User: Which surface of Shewanella nuclear transport factor 2 does this nanobody cover?

Target: MISEQFGLGVVSSYIEFLNTGNFEGIASLYSKNAIVEDPIGSDKIVGRTAIRDFYRQAVLGVHQVNQLGQVRVANNEIAFPFEVILANDPTLTISVIDTFKLNDEGEIDTMRAFWGPGNVTSL

Starting nanobody: QVQLQESGGGLVQAGGSLRLSCAASGTDINIVDAGWYRQAPGKERELVASIYGNDNTNYADSVKGRFTISRDNAKNTVYLQMNSLKPEDTAVYYCAVVISVKLHFFSLHLYWGQGTQVTVSS

Backbone model:
Amino acid sequence: MISEQFGLGVVSSYIEFLNTGNFEGIASLYSKNAIVEDPIGSDKIVGRTAIRDFYRQAVLGVHQVNQLGQVRVANNEIAFPFEVILANDPTLTISVIDTFKLNDEGEIDTMRAFWGPGNVTSL
Amino acid sequence: QVQLQESGGGLVQAGGSLRLSCAASGTDINIVDAGWYRQAPGKERELVASIYGNDNTNYADSVKGRFTISRDNAKNTVYLQMNSLKPEDTAVYYCAVVISVKLHFFSLHLYWGQGTQVTVSS
């Protein structure tokens, strides 16, 4: 069973690594065979190596990530709302809910990012 | 390379209609959000109409009921139908589009058109 404090730490690390461009740190949060779906409906990204490459590109687009509300930790699953302010144009913001499923070692096995075109705040 | 081509502006008499078009071109692009802004001489650029990825629309109070924003995703084109035009609608109109390649957040960019003049005579 993953403690609430541990789950909060995973989210805190994830957000900090995004804000500092630390894609190696993000990849280290994931299990070897983890799966990322970001956004929901996109091709799944499988394995820590592919996930690292995904986040290497993703961090280039981040100006700032802000947590928007309380992190939910239930059993081995986490859900949290956040926004991404884009590096290329800080007037663009994406509102996202991420979910994590952790393994018994506290690594992320599954990440799903809930956002779509309707969650882009722009014009 | 993303390019925007605005068209449909011109001179029209009060009460007339115009349809502005903003066509985006580029490899494997998708329009996410779009809008039309206008700028009259000596004034700040203002949002006229917008259409979002969830198909919600928004209009400035001054154009509600007269202007309609729409889009054709197959053509990567956004339209502004302007009816019942008034002299105070005279401005340079700019399209603004948020575009992604394969709908990844790190590929989202806001692009502006060069502007097209709309002149409404009394």

Advisor: It covers a largely hydrophobic patch that includes the target's Phe54, Ala58, Leu86, Ile94 and Trp115, mainly through CDR3. CDR1 and CDR2 lie along the target's C-terminal stretch, Pro117 to Leu123. Numbering is sequential along each chain. Every structure and binding effect here is inferred by computation, not observed.

User: The binder's Val32 touches the target's Pro117 and Val120, Tyr52 hydrogen-bonds to the Leu123 backbone, and Phe105 nestles among Ala58, Val62, Val84, Ile94 and Trp115. With V32L/Y52E/F105S, is binding predicted to drop?

Advisor: No, it's predicted to stay level, so the start remains the baseline. Ser105 gives up most of the ring's contacts but hydrogen-bonds to the target's Asp38. Leu32 reaches the target's Trp115, while Glu52 has no steady partner. Gains and losses may cancel.

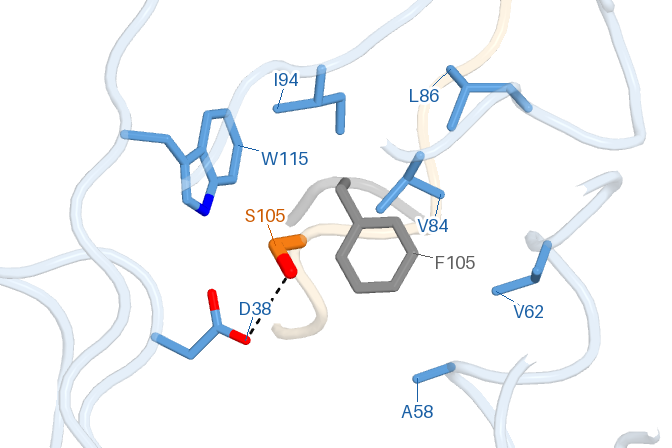
F105S near the target's Asp38 and Trp115, with the old side chain gray, the new one orange and target residues blue. Dashes in these pictures mark polar contacts in a single prediction; the discussion ignores those that don't recur across predictions.

User: G35A/F105Y changes that same ring and a CDR1 glycine grazing the target's Leu123. Should it be considered a downgrade?

Advisor: Yes, a predicted downgrade. The mutant has no reliable modelled pose, so contacts cannot explain it.

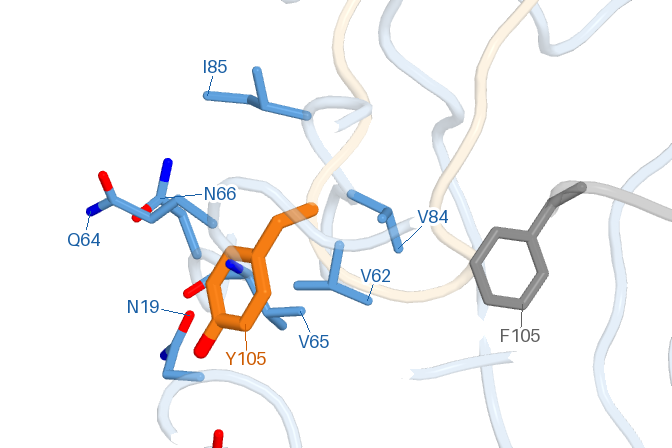
F105Y overlaid on the baseline's pose, with the target's Val62, Gln64 and Val84.

User: The binder's Gly53 brushes the target's Pro117 and Gly118, and Leu103 rests on Pro117. Tell me plainly whether G53A/L103G helps or harms.

Advisor: It harms predicted binding. Again the pose is uncertain. Glycine might loosen CDR3, but neither substitution is isolated.

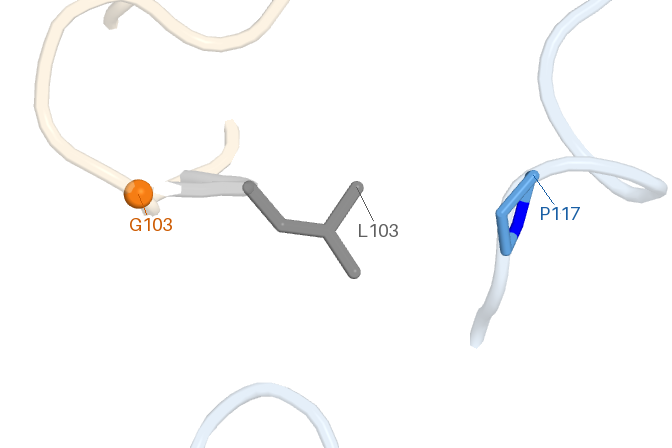
L103G beside the target's Pro117.

User: G53S/F106L changes Gly53 along with a CDR3 ring lying against the target's Phe54, Gln57 and Ala58. Does it give better affinity?

Advisor: No, poorer predicted affinity. No dependable pose emerges, leaving the cause open.

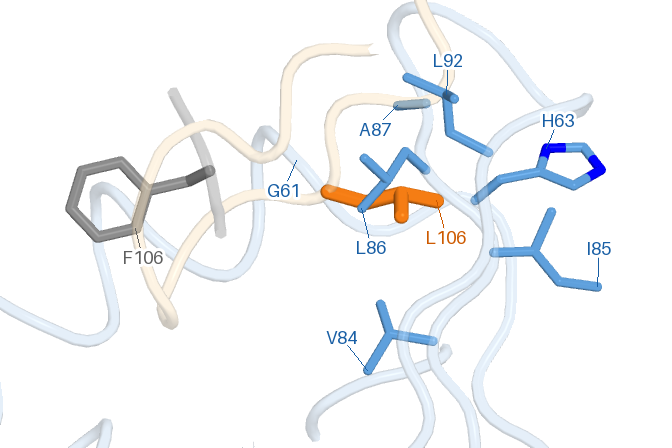
F106L overlaid on the baseline's pose, with the target's Gly61, Val84 and Leu86.

User: Assume G53A/F106W at those same positions. Is binding predicted to drop?

Advisor: No, it's predicted to rise, and this becomes the baseline. Ala53 settles against the target's Pro117, and Trp106 keeps the phenylalanine's partners. A methyl group and a broader ring plausibly fill the space better, though the credit cannot be divided.

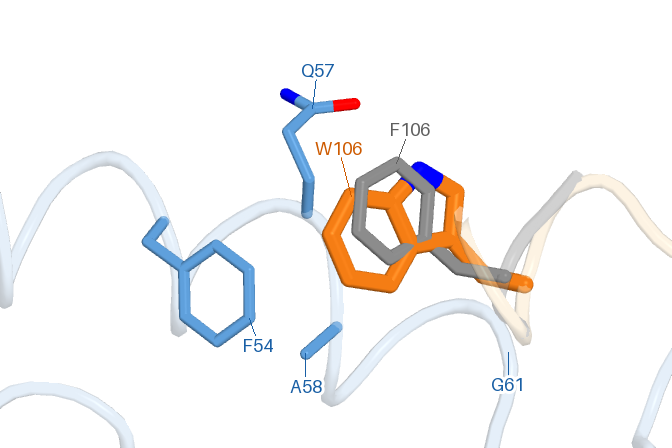
F106W against the target's Phe54, Gln57 and Ala58.

User: The binder's Asn30 has no steady partner, Val32 meets the target's Pro117 and Val120, and Leu108 meets Leu86, Ile94 and Val120. Is N30I/V32L/L108I a downgrade?

Advisor: No, a predicted upgrade, and all three carry forward. Ile108 adds the target's Trp115, Leu32 keeps the same partners, and Ile30 stays free. Closer hydrophobic fit may outweigh losing the binder's Tyr52 hydrogen bond.

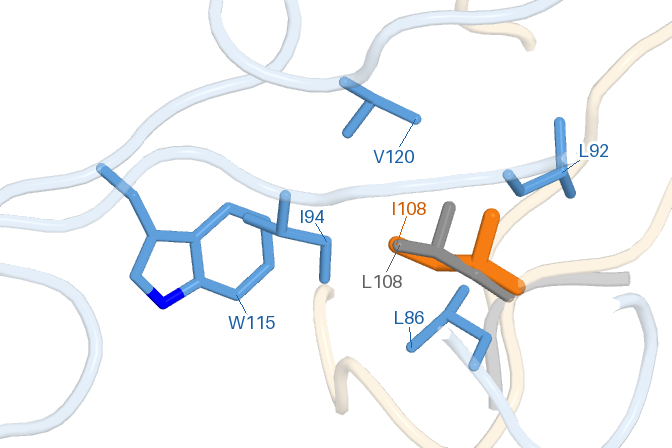
L108I among the target's Leu86, Ile94, Trp115 and Val120.

User: The binder's Asp33 hydrogen-bonds to the target's Ser122, His104 has no stable contact, and Leu110 skims Asp89 and Leu92. Does D33I/H104R/L110R help or harm?

Advisor: It helps predicted binding, giving a new baseline. Ile33 lies along the target's Val120, Thr121 and Ser122. Arg104 hydrogen-bonds to the target's Asp38 backbone and leans on Phe54, while Arg110 forms a salt bridge with Asp89 and a hydrogen bond to Ser122. Long, positive side chains seem suited to the patch's acidic rim.

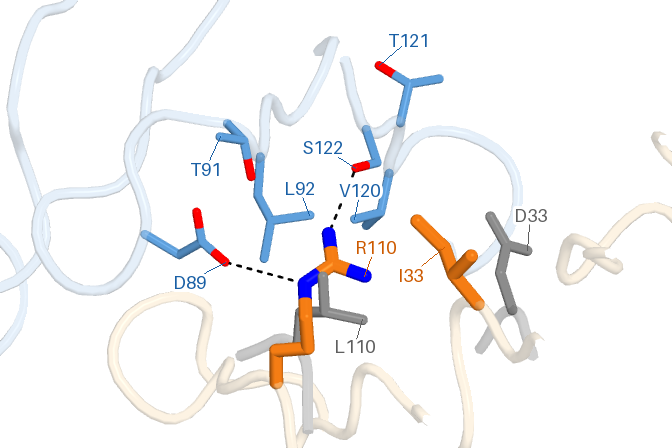
D33I and L110R near the target's Asp89, Val120 and Ser122.

User: L32V/L103R/R104Y replaces that Arg104, plus Leu32 on the target's Pro117 and Val120, and Leu103 on Pro39, Trp115 and Pro117. Is affinity better?

Advisor: No, it's predicted to be poorer. Val32 keeps its partners, but Tyr104 only grazes the target's Trp115. Arg103 retains the target's Pro39 and bonds to the Ile40 backbone, which probably cannot offset the lost packing and Arg104 hydrogen bond.

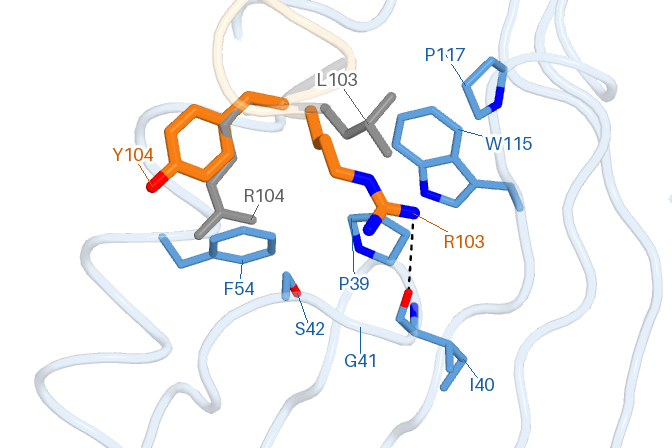
L103R and R104Y near the target's Pro39, Ile40, Phe54 and Trp115.

User: The binder's Ile33 lines the target's Val120 to Ser122, Tyr52 brushes that stretch, and Leu103 sits as before. With I33R/Y52T/L103D, is binding expected to drop?

Advisor: Yes, it's expected to drop. Arg33 bonds to the target's Val120 backbone, Thr52 loses touch, and Asp103 keeps only the target's Pro39. Charged groups may be poor replacements for nonpolar packing here.

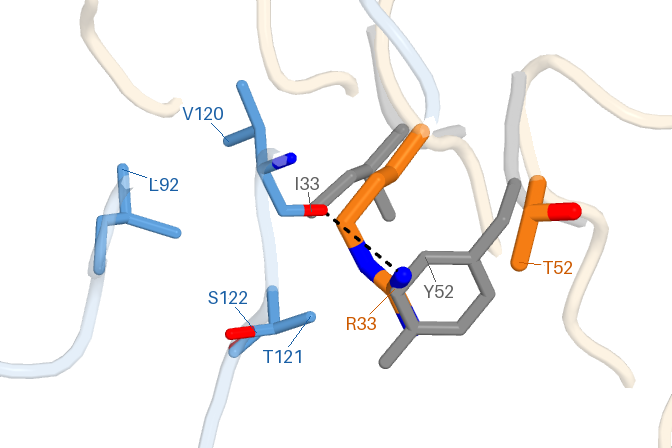
I33R and Y52T beside the target's Val120, Thr121 and Ser122.

User: L103I/I108T alters Leu103 again, and Ile108, now against the target's Leu86 and Ile94. Is that a downgrade?

Advisor: Yes, a large predicted downgrade. Ile103 keeps only the target's Trp115, Thr108 keeps only Leu86, and the binder's Arg104 leaves the target's Phe54. Changed branching and a smaller, polar side chain likely weaken CDR3's hydrophobic fit.

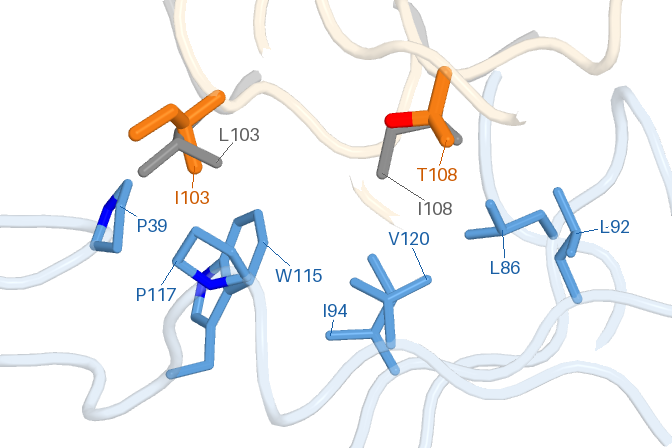
I108T and L103I with the target's Pro39, Leu86, Ile94 and Trp115.

User: The binder's Ile30 skims the target's Pro117, Leu32 covers Pro117 and Val120, and Phe105 fills the pocket around Val62, Ile94 and Trp115. Does I30D/L32W/F105Y help or harm?

Advisor: It harms, by prediction. Asp30 loses contact and Trp32 adds the target's Trp115, but Tyr105 retains only the target's Val84 and Ile94. Both mutants with Tyr105 fare worse, suggesting its hydroxyl fits poorly, though it never appears alone.

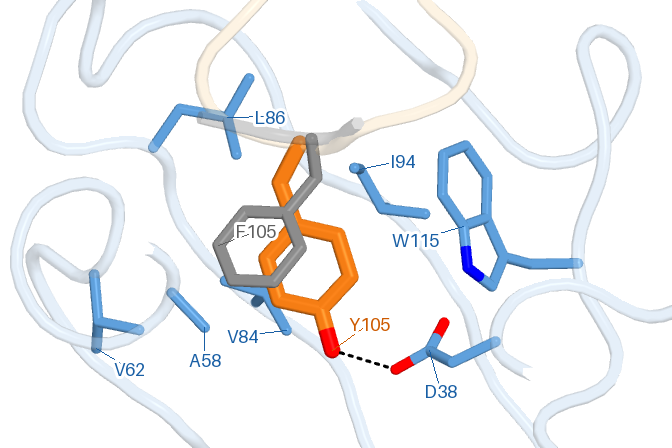
F105Y among the target's Val62, Val84, Ile94 and Trp115.

User: The binder's Ala53 touches the target's Pro117, and Arg110 holds Asp89 and Ser122. Does A53M/R110S give better affinity?

Advisor: No, far poorer predicted affinity. Met53 still touches the target's Pro117, while Ser110 offers only a hydrogen bond to Asp89. Losing the charge pair is the likelier cause.

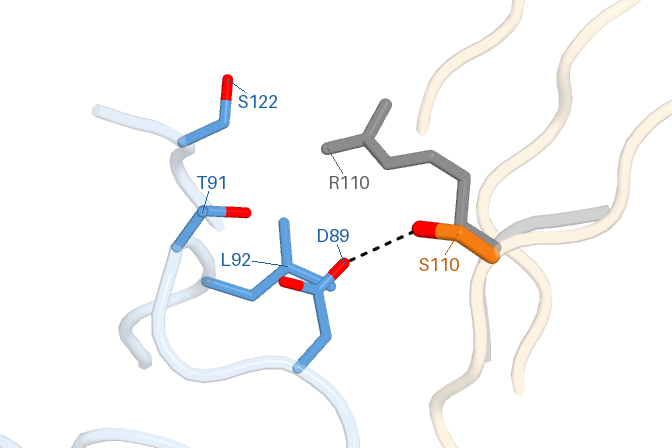
R110S near the target's Asp89 and Ser122.

User: The binder's Tyr52 only brushes the target's Val120 to Ser122, and Lys102 has no steady partner. Assuming Y52D/K102G, is binding predicted to drop?

Advisor: No, it's predicted to rise, and both join the baseline. Neither new residue makes steady contact, so the reason is unclear. Glycine may let CDR3 resettle: the binder's Leu103 and Arg104 reach the target's Ser42, although Leu103 leaves Trp115 and Pro117.

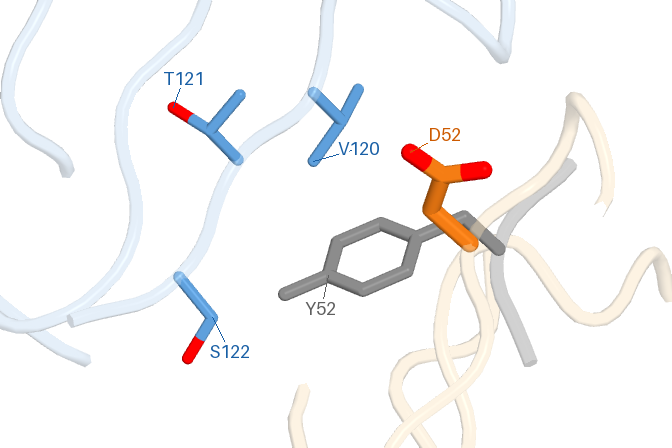
Y52D beside the target's Val120, Thr121 and Ser122.

User: The binder's Ile108 now touches the target's Leu86 and Trp115, its backbone bonding to Asn88, while Arg110 engages Asp89, Thr91 and Ser122. Is I108L/R110M a downgrade?

Advisor: Yes, a large one in the predictions. Leu108 trades the target's Trp115 and Asn88 for Ile94 and Val120, and Met110 scarcely reaches its neighbors. Methionine is long but uncharged, so length alone seems insufficient.

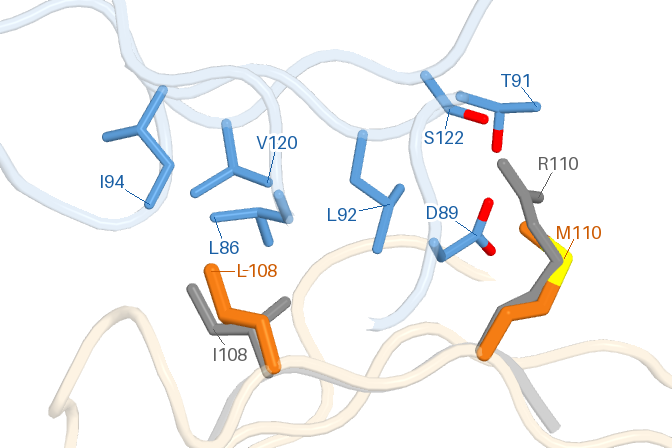
I108L and R110M near the target's Leu86, Asp89, Ile94 and Ser122.

User: W106F/R110N changes that arginine and Trp106, which lies on the target's Phe54, Gln57 and Ala58. Does it help or harm?

Advisor: It harms predicted binding. Phe106 keeps those partners and adds a backbone hydrogen bond to the target's Asn88, but Asn110 bonds only to Asp89. Every mutant removing Arg110 falls, pointing to its salt bridge and hydrogen bonds, although each carries another substitution.

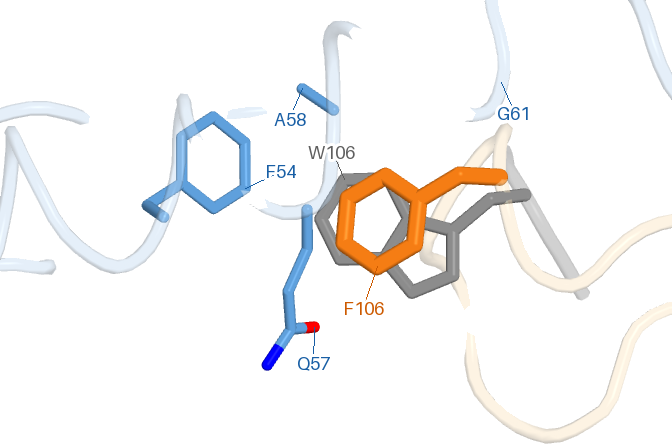
W106F against the target's Phe54, Gln57 and Ala58.

User: Neither Ala34 in CDR1 nor Asn58 in CDR2 steadily touches the target. Does A34G/N58K give better affinity?

Advisor: Yes, better predicted affinity, making it the baseline. Lys58 hydrogen-bonds to the target's Ser122 backbone, and the binder's Asn54 gains a bond to the Gly118 backbone. Lysine's reach may explain this, though Gly34 could contribute indirectly.

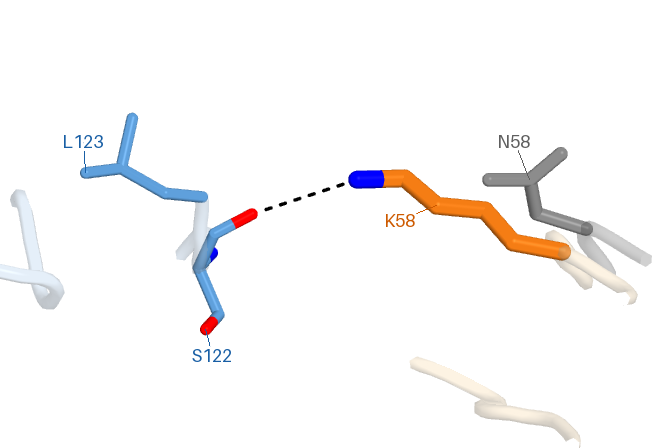
N58K near the target's Ser122 and Leu123.

User: The binder's Leu103 touches the target's Pro39 and Ser42, Phe105 fills its pocket, and Trp106 covers Phe54, Gln57 and Ala58. With L103I/F105R/W106M, is binding predicted to drop?

Advisor: Yes, it's predicted to drop. Ile103 reaches the target's Trp115 and Pro117, and Arg105 forms a salt bridge with Asp38 but leaves much of the pocket. Met106 touches only the target's Gly61, and the binder's Arg104 loses its contacts. The new charge pair apparently cannot repay those losses.

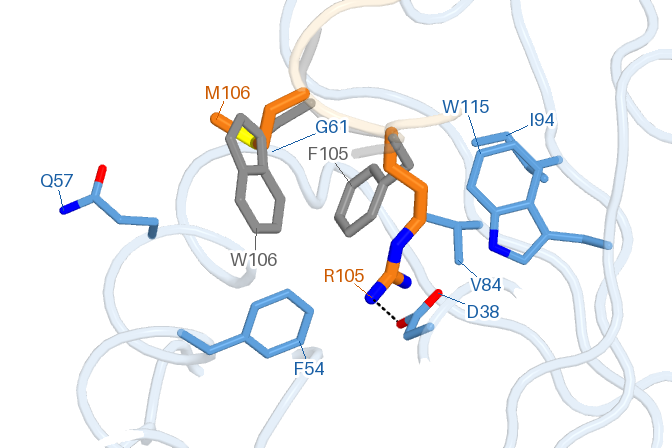
F105R and W106M with the target's Asp38, Phe54, Gly61 and Trp115.

User: Which design is best overall, and what does this target want?

Advisor: The baseline completed by A34G/N58K, predicted to bind far better than the start.

Final nanobody: QVQLQESGGGLVQAGGSLRLSCAASGTDIIILIGGWYRQAPGKERELVASIDANDNTKYADSVKGRFTISRDNAKNTVYLQMNSLKPEDTAVYYCAVVISVGLRFWSIHRYWGQGTQVTVSS

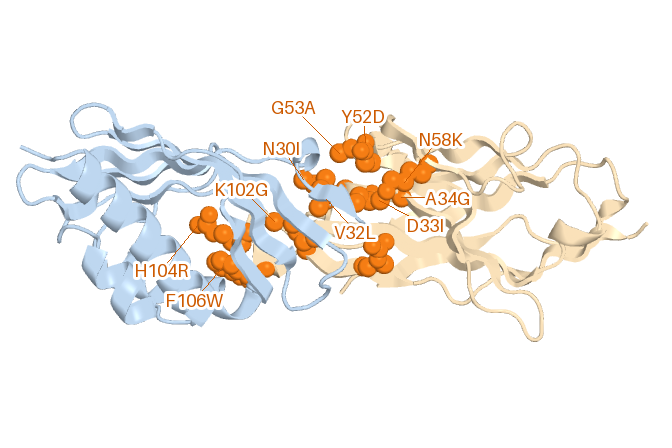
The final complex, target pale blue and binder pale orange, with side chains that differ from the start as orange spheres.

The predictions favor a hydrophobic CDR3 center: Phe105 in the target's Val62, Ile94 and Trp115 pocket, Trp106 against Phe54 and Ala58, Ile108 on Leu86, and Leu103 on Pro39. Around it they favor hydrogen-bond donors, with Arg110 paired to the target's Asp89, Arg104 reaching the Asp38 backbone and Ser42, and His109 holding Asn88. Along the target's C-terminal stretch, they favor nonpolar Leu32, Ile33 and Ala53, with Asn54 and Lys58 bonding to its backbone.

In the binder, they disfavor neutral replacements for Arg110, replacing Leu103, threonine at 108, and tyrosine or arginine at 105, although a mutant with serine there holds level. Because substitutions always come in groups, each single-position preference remains an inference.